Fitting a helical minibinder to a MucR family regulator

How can a small protein grip a surface that offers mostly short nonpolar side chains, a few larger ones and scattered charges? That is the problem posed by this site on a MucR family transcriptional regulator from Methylobacterium. All structures and binding outcomes here come from computation, not measurement.

Target sequence: MSDTALNDIEKQTAVAAMVAALVTEYVKNQPLTVEQIPTVFATFKTEIEALWGFTPTAAASAAEPAEEAVEKQTPAAIRKSIKPEALTSFVDGKPYKTLTRHLTKHGLTPDTYRQKFGLPADYPMTCSAYSEQRSQLAKSSGLGQKRVA

Starting binder: SEIERLERLLRINEEAPRSMVNVIMSVAKESGSEEQMRLAREIAEDFVEYFDDMRDELIALKEEVENQ

This is the structural model for those sequences.
Amino acid sequence: MSDTALNDIEKQTAVAAMVAALVTEYVKNQPLTVEQIPTVFATFKTEIEALWGFTPTAAASAAEPAEEAVEKQTPAAIRKSIKPEALTSFVDGKPYKTLTRHLTKHGLTPDTYRQKFGLPADYPMTCSAYSEQRSQLAKSSGLGQKRVA
Amino acid sequence: SEIERLERLLRINEEAPRSMVNVIMSVAKESGSEEQMRLAREIAEDFVEYFDDMRDELIALKEEVENQ
């Protein structure tokens, strides 16, 4: 009987902590954008899980080989997912102003999200209303006008 | 023991998000972009929530083991 059997949460914790340390060191030698950090985290997580022989909890969602599961979206669905006030996530069907934070919670990056669902390379990560709000904020210079959206 | 291992994982779970926040904010500062700074705060908060959820599960597991 195995004393070394780990609960799924114990495995996830150990992997996530190791990956956090690796990402911290990686960035010292490789300048990344903020958006790339979740991608690097997810990549290292997948690699560590494979090395440690864990059931790939996050890797199953990454589905690195040719994604046999047909999660690709039709052009009509892609258009419908993009709204001025929100982007509908194909992961959970909920609206978000920015997808980057949401995707990070699911172990995805903008790039892997687009690949997984068959989205165009220029698929937005921020809805147009939010992008316009940021532009208006720059013009207003500290008025702090915020839109609930 | 299982309890000692879970307590160690809880401490590690507190340290890891701190490291991630520091890295994320540092990258944003080096970019010189206000957009990157805003995204950095959002991404950092997401990582904190991610590790927070894991902490809650670890605590629940530790209590189950303690009540055996």
């Amino acid at each position: 009987m195995s004393d070394t059997a780990l609960n799924d949460i114990e495995k996830q914790t150990a992997v996530a902590a190791m990956v956090a340390a690796l990402v911290t060191e990686y960035v010292k030698n490789q300048p990344l954008t903020v958006e790339q950090i979740p991608t690097v985290f997810a990549t290292f997580k997948t690699e560590i899980e494979a090395l440690w022989g864990f059931t790939p909890t996050a890797a199953a969602s990454a589905a690195e080989p040719a994604e046999e599961a047909v999660e690709k979206q039709t052009p009509a669905a892609i258009r419908k997912s993009i709204k001025p006030e929100a982007l509908t996530s194909f992961v959970d069907g909920k609206p978000y102003k920015t997808l980057t934070r949401h995707l990070t919670k699911h172990g995805l990056t903008p790039d892997t999200y687009r690949q997984k669902f068959g989205l165009p390379a220029d698929y937005p990560m921020t809805c147009s209303a939010y992008s316009e709000q940021r532009s208006q904020l720059a013009k207003s210079s500290g008025l702090g006008q915020k839109r609930v959206a | 023991s299982e309890i000692e291992r879970l307590e160690r994982l809880l401490r590690i779970n507190e340290e890891a998000p701190r490291s991630m926040v520091n890295v994320i904010m540092s990258v944003a500062k080096e970019s010189g972009s206000e957009e990157q700074m805003r995204l950095a705060r959002e991404i950092a908060e997401d990582f904190v929530e991610y590790f927070d959820d894991m902490r809650d599960e670890l605590i629940a597991l530790k209590e189950e083991v303690e009540n055996q």

The binder's two helices lie across a largely helical stretch of the target, from about Leu6 to Phe41. Each variant is compared with the parent, the best design so far, and its mutations are kept only if it ranks higher. Below, residues belong to the binder unless marked as the target's.

1. In helix 1, Arg5 forms a salt bridge with target Glu10 and touches target Leu6, while Ala16 rests on target Ala17. Asp46, in helix 2, has no steady partner. What follows from Arg5 to Tyr, Ala16 to Phe and Asp46 to Tyr? Prediction: The variant ranks far lower, with no reliable binding pose. A lost salt bridge and crowding at position 16 are both plausible causes.

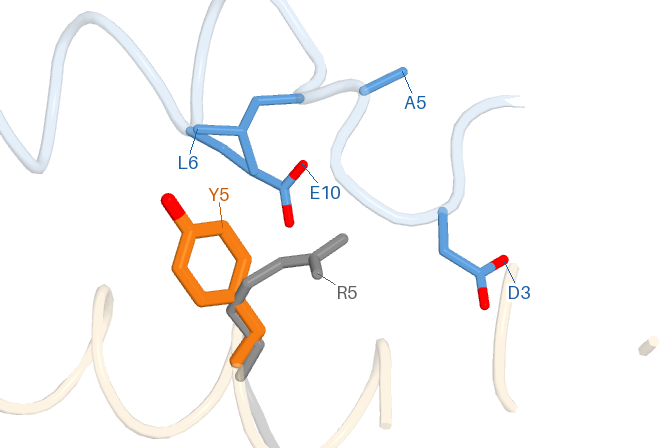
Arg5 to Tyr near target Leu6 and Glu10, with the old side chain gray, the new one orange and target residues blue. Dashes in these pictures mark polar contacts in a single prediction; the text goes by what most predictions agree on, which may be fewer bonds.

2. Leu6 touches target Glu10, Val27 nestles against target Thr33, Val34 and Ile37, and Asp46 is free. How do Leu6 to Asn, Val27 to Trp and Asp46 to Glu fare? Prediction: A much weaker binder is expected, and its placement is uncertain. Tryptophan may be too large for valine's niche, though it is not tested alone.

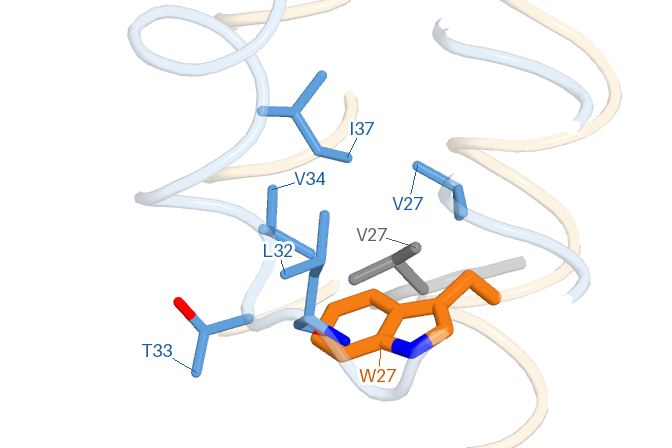
Val27 to Trp beside target Thr33, Val34 and Ile37.

3. Leu9 lies on target Glu10 and Thr13, and Leu58 on target Ile9 and Thr13. Gln36 packs against target Val34 and hydrogen-bonds to its backbone. What do Leu9 to Lys, Gln36 to Tyr and Leu58 to Tyr do? Prediction: The variant underperforms badly in silico, and no trustworthy complex emerges. Replacing both leucines around target Thr13 may undo the packing there.

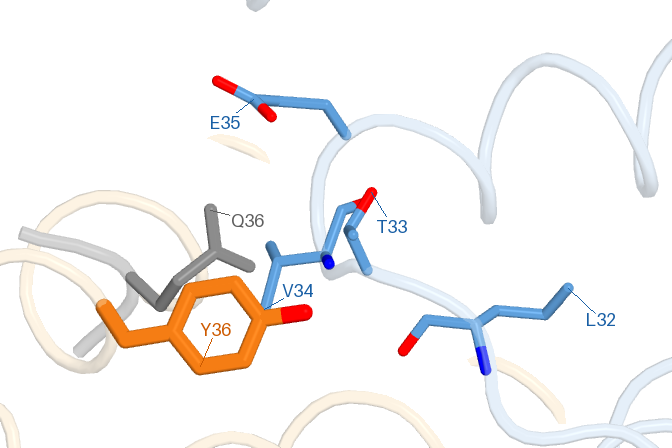
Gln36 to Tyr near target Val34 and Glu35.

4. Phe51 contacts target Ala16 and Phe41, Leu9 meets target Glu10 and Thr13, and Arg38 has no regular partner. What of Leu9 to Asn, Arg38 to Lys and Phe51 to Leu? Prediction: Predicted affinity is far lower. Asn9 keeps only target Thr13, Leu51 merely grazes target Ala16, and Lys38 stays free. Leu61 gains target Ile9, but the loss of nonpolar surface probably outweighs that.

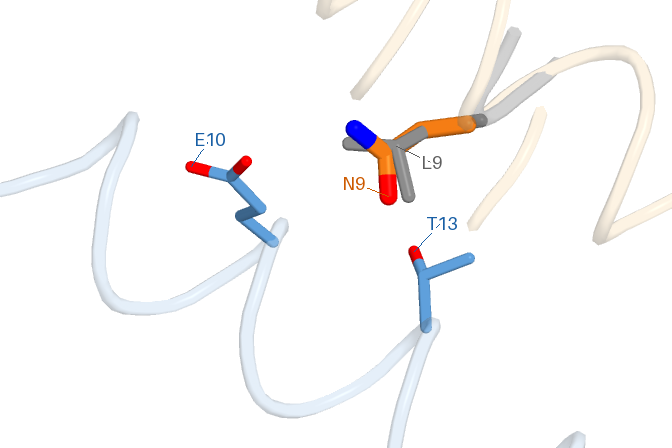
Leu9 to Asn beside target Glu10 and Thr13.

5. Phe47, in helix 2, packs against target Pro38 and Phe41, Leu6 against target Glu10, and Gln36 against target Val34. How do Leu6 to Gly, Gln36 to Glu and Phe47 to Tyr compare? Prediction: The variant ranks about level with the parent. Gly6 loses its contact, Tyr47 keeps target Phe41, and Glu36 gives up the backbone hydrogen bond and sits near the like-charged target Glu35. Leu6 and that bond seem dispensable, unless gains elsewhere mask their loss.

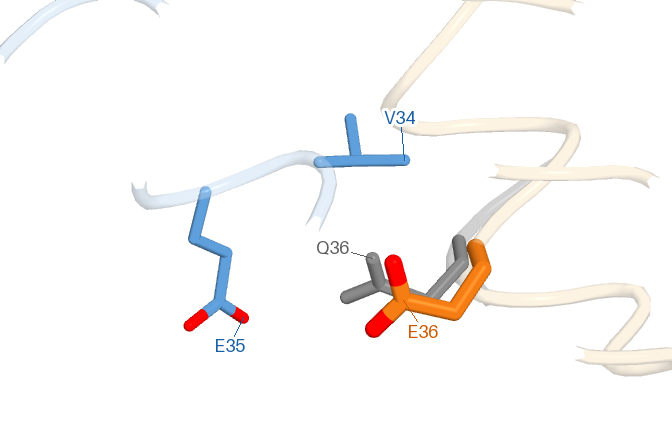
Gln36 to Glu next to target Val34 and Glu35.

6. Ser19, in helix 1, brushes target Thr24, Glu42 has no stable contact, and Phe47 covers target Pro38 and Phe41. What comes of Ser19 to Met, Glu42 to Ile and Phe47 to Tyr? Prediction: The modelled interaction gets stronger, and this variant becomes the parent. Met19 reaches target Ala21, Tyr47 lies on target Phe41, and Ile42 remains unengaged. Methionine may help by covering a small nonpolar residue, but the credit cannot be divided.

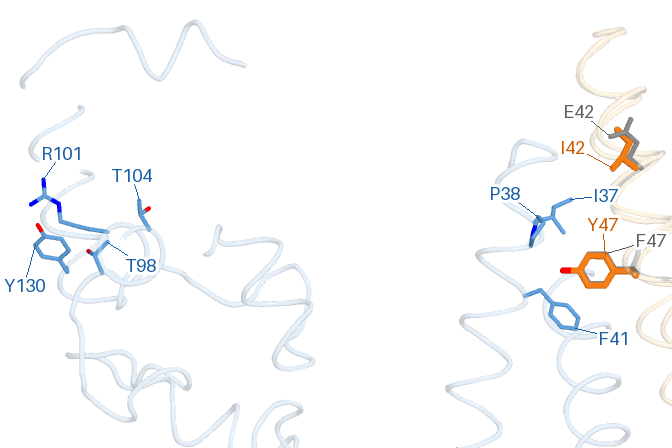
Phe47 to Tyr and Glu42 to Ile, with target residues including Pro38, Phe41 and Arg101.

7. Along helix 2, Ala40 meets target Val34, Phe51 target Ala16, and Glu57 target Ile9. What happens with Ala40 to His, Phe51 to Asp and Glu57 to Asp? Prediction: The variant ranks far lower and has no dependable pose. Histidine may crowd a close contact, and aspartate would bring charge to a nonpolar surface.

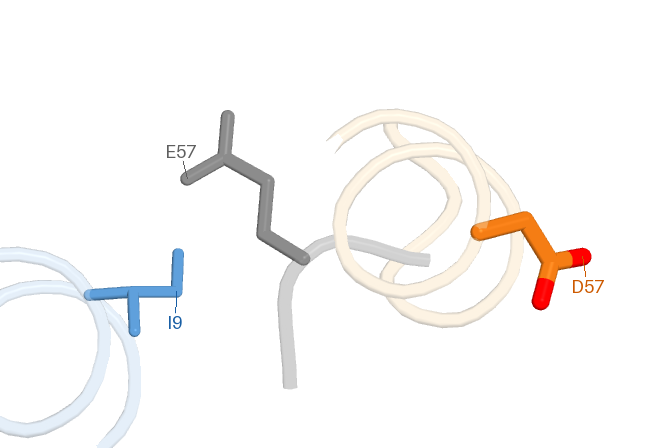
Glu57 to Asp near target Ile9.

8. In helix 1, Leu6 touches target Glu10, Asn13 skims target Thr13, and Ile24 rests on target Ile37. What is the effect of Leu6 to Met, Asn13 to Lys and Ile24 to Val? Prediction: Predicted affinity drops sharply. Met6, Lys13 and Val24 pack against target Leu6, Thr13 and Ile37, respectively, but Arg5, Met54 and Leu61 lose contacts near the target's N-terminus. That end may be loosened, though the contacts do not explain so large a drop.

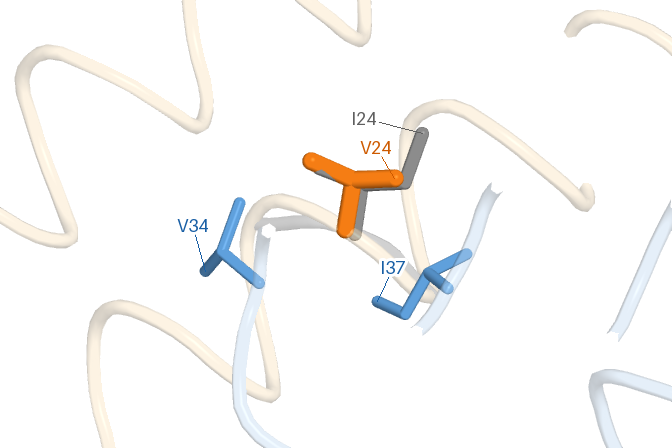
Ile24 to Val beside target Val34 and Ile37.

9. The ring of Phe51 sits against target Ala16. What does Phe51 to Lys do alone? Prediction: This is expected to be a far weaker binder. Lys51 finds no lasting partner and the binder shifts, with Tyr50 leaving target Phe41 and Met54 leaving target Ala16. Together with the leucine and aspartate variants, this suggests that a large nonpolar ring here supports the neighbouring packing.

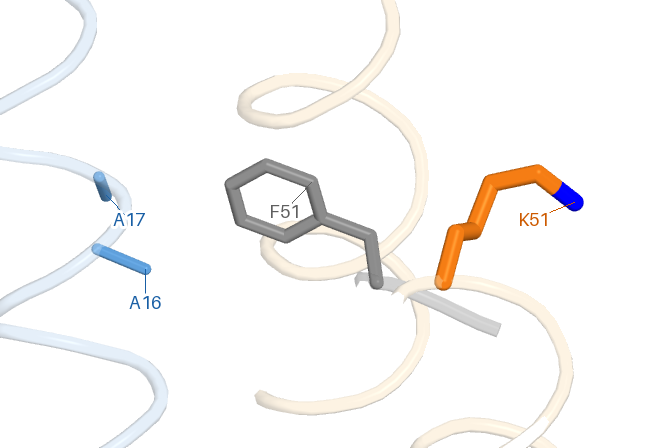
Phe51 to Lys near target Ala16 and Ala17.

10. Leu58, late in helix 2, packs against target Ile9 and Thr13. How does Leu58 to Tyr fare by itself? Prediction: It underperforms the parent in silico. Tyr58 touches target Leu6, Ile9 and Glu10 but leaves Thr13. Leu61 changes partners, and Met54 loses target Ile9. The rigid ring seems to disturb the local fit despite its greater reach.

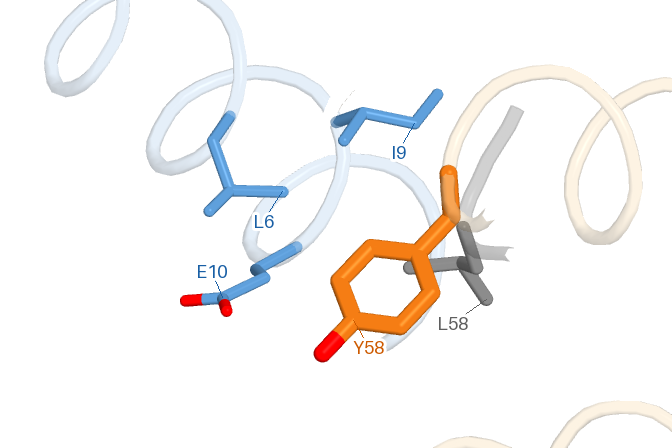
Leu58 to Tyr among target Leu6, Ile9 and Glu10.

11. Ile43 spans target Val34 and Pro38, Leu58 spans target Ile9 and Thr13, and Glu30 is unpaired. What if Glu30 to Arg and Ile43 to Thr accompany Leu58 to Tyr? Prediction: The modelled interaction gets much weaker. The binder moves, Tyr58 has the same partners as in variant 10, Arg30 grazes target Val27, and Thr43 loses target Pro38. The smaller, more polar threonine may account for the extra cost, though Arg30 could contribute.

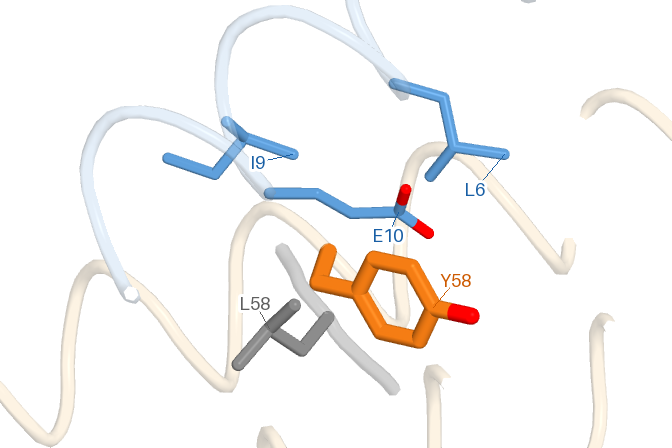
Leu58 to Tyr with target Leu6, Ile9 and Glu10.

12. Tyr50 bridges target Ala16 and Phe41, Leu61 touches target Asn7 and Glu10, and Asn13 lightly meets target Thr13. What results from Asn13 to Val, Tyr50 to Arg and Leu61 to Val? Prediction: The variant ranks far lower. In a shifted pose, Val13 packs on target Thr13 and Val61 on target Leu6, while Arg50 hardly reaches target Phe41. Trading a ring for a charge on this nonpolar patch is a likely cause.

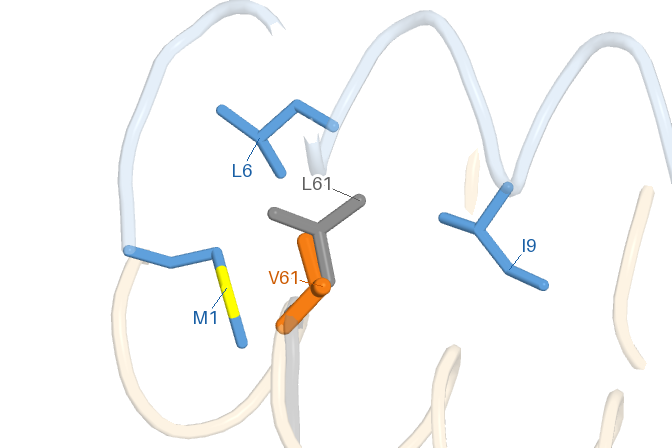
Leu61 to Val near target Met1, Leu6 and Ile9.

13. Tyr47 lies against target Phe41. What does Tyr47 to Leu do alone? Prediction: Predicted affinity is much lower. Leu47 still touches target Phe41, but Tyr50 loses target Ala16. Since phenylalanine and tyrosine both serve here, a broad aromatic face probably matters beyond simple greasiness.

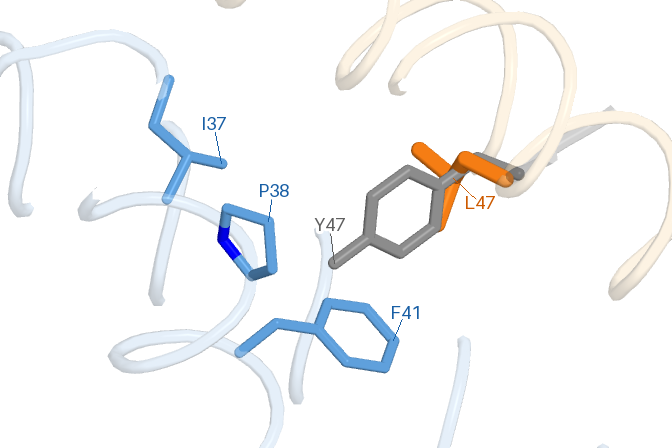
Tyr47 to Leu beside target Ile37, Pro38 and Phe41.

14. Pro17 sits within helix 1 and makes no consistent target contact. What about Pro17 to Met? Prediction: The variant outperforms the parent in silico and replaces it. Met17 has no steady partner either, but Met19 gains target Ala20 and Tyr47 gains target Pro38. Proline lacks the backbone NH that helices use for hydrogen bonding, so removing it may let the helix settle better.

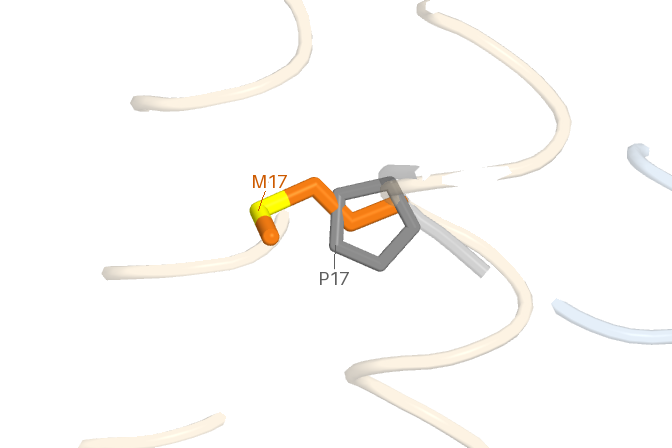
Pro17 to Met, with no target residue close enough to draw.

15. Val27 sits among target Val27, Thr33, Val34 and Ile37, Ala28 brushes target Val34, and Leu58 meets target Ile9 and Thr13. How do Val27 to Gly, Ala28 to Phe and Leu58 to Lys turn out? Prediction: A far weaker binder is expected, with no convincing pose. Glycine would empty the niche and destabilise the helix, while lysine would charge a nonpolar contact. With variant 2, this hints that position 27 needs moderate bulk.

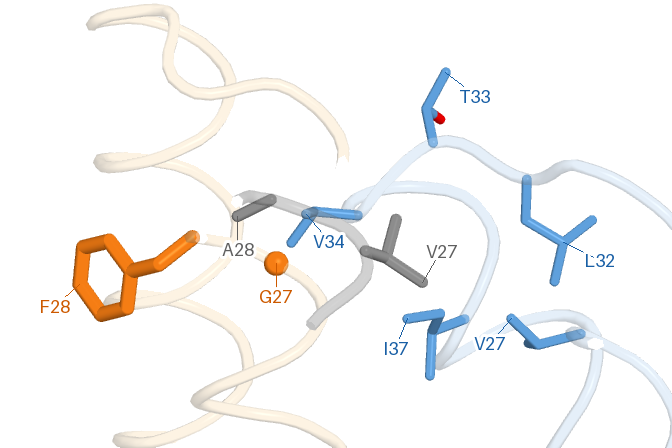
Val27 to Gly and Ala28 to Phe near target Val27, Thr33, Val34 and Ile37.

16. Arg18 in helix 1, and Val48 and Asp53 in helix 2, all lack steady target contacts. What follows from Arg18 to Met, Val48 to Ile and Asp53 to Glu? Prediction: Predicted affinity is higher, making this the parent. The pose shifts and engages a second target surface. Ile48 packs against target Arg134, Leu137 and Ala138, Glu53 reaches target Arg101, and Met18 skims target Ser141 and Gln145. Met17 and Glu45 also join in, though Met54 leaves target Thr13. The wider interface probably explains the gain, but no mutation is isolated.

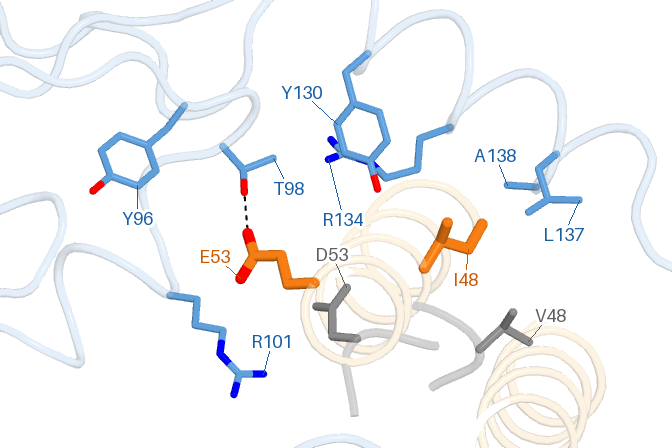
Asp53 to Glu and Val48 to Ile with target Arg101, Arg134, Leu137 and Ala138.

17. Leu58 still rests on target Ile9 and Thr13. How does Leu58 to Met compare? Prediction: The modelled interaction is essentially unchanged, so the parent stays. Met58 keeps both partners, with some reshuffling of other contacts. A flexible nonpolar chain of similar size apparently fits where tyrosine's ring does not.

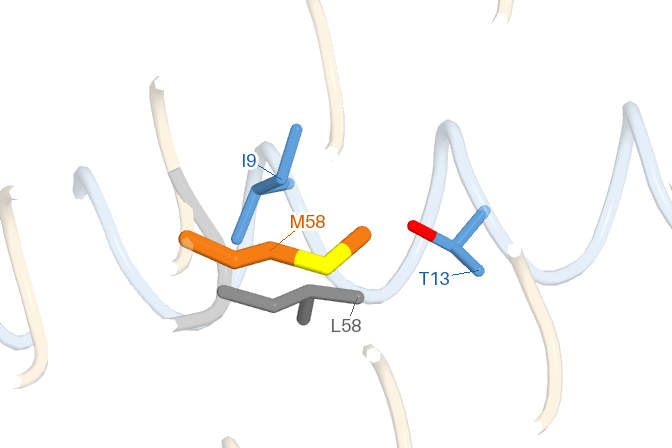
Leu58 to Met against target Ile9 and Thr13.

18. Leu9 contacts target Glu10 and Thr13, Ile24 contacts target Ile37, and Ala44, in helix 2, just reaches target Ala138. What comes of Leu9 to Met, Ile24 to Phe and Ala44 to Pro? Prediction: The variant ranks lower. Met9 keeps its partners and Phe24 adds target Val34 and Pro38, but Pro44 has no steady contact and the binder shifts. Met17, Ala40 and Ile43 lose target Leu137, Val34 and Pro38, respectively. The ring may displace its neighbours, or proline may distort the helix.

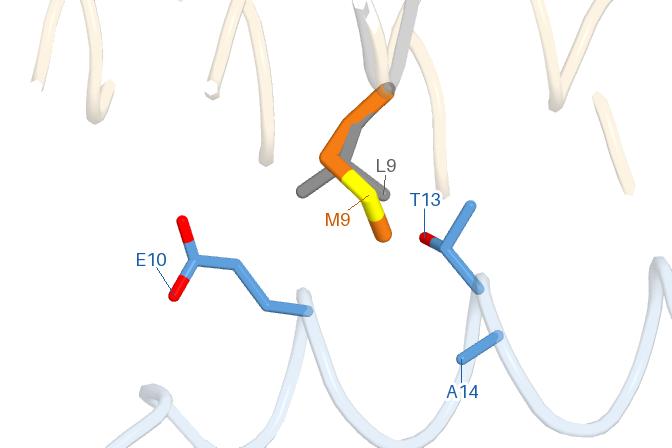
Leu9 to Met near target Glu10, Thr13 and Ala14.

The best design is variant 16, which also carries the mutations of variants 6 and 14. It ranks far higher than the start and has a confidently predicted interface.

Final binder: SEIERLERLLRINEEAMMMMVNVIMSVAKESGSEEQMRLARIIAEDYIEYFDEMRDELIALKEEVENQ

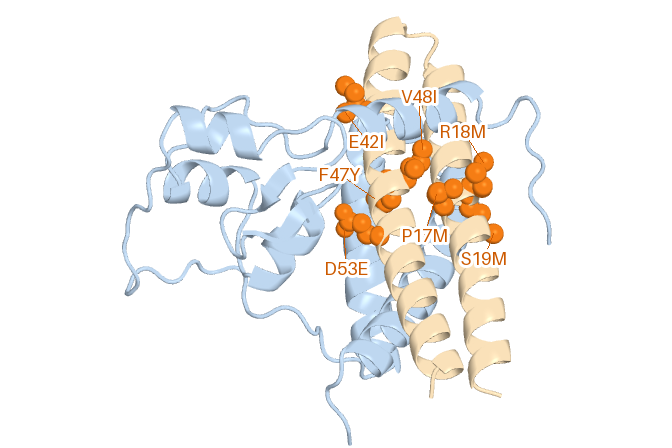
The final complex, with the target pale blue, the binder pale orange and side chains that differ from the start as orange spheres.

The predictions favor a nonpolar core with aromatic residues at binder positions 47, 50 and 51, over target Ala16, Pro38 and Phe41. The evidence is most direct at 47 and 51. Leucine or methionine suits position 58, against target Ile9 and Thr13. Less directly, the results support Leu9 on target Thr13, Met19 on target Ala20 and Ala21, and compact Ile24, Val27, Ala40 and Ile43 around target Val34 to Pro38.

On the second surface, the favored design sets Met17 and Ile48 against target Leu137. Acidic side chains line the edges, with Glu49 pairing with target Arg134 and Glu57 with target Arg101 and Lys105, while Arg5 pairs with target Glu10 on the first surface. The predictions argue against charges in the core, loss of the aromatic rings, a ring at 58, drastic size changes at 27 and proline within the helices.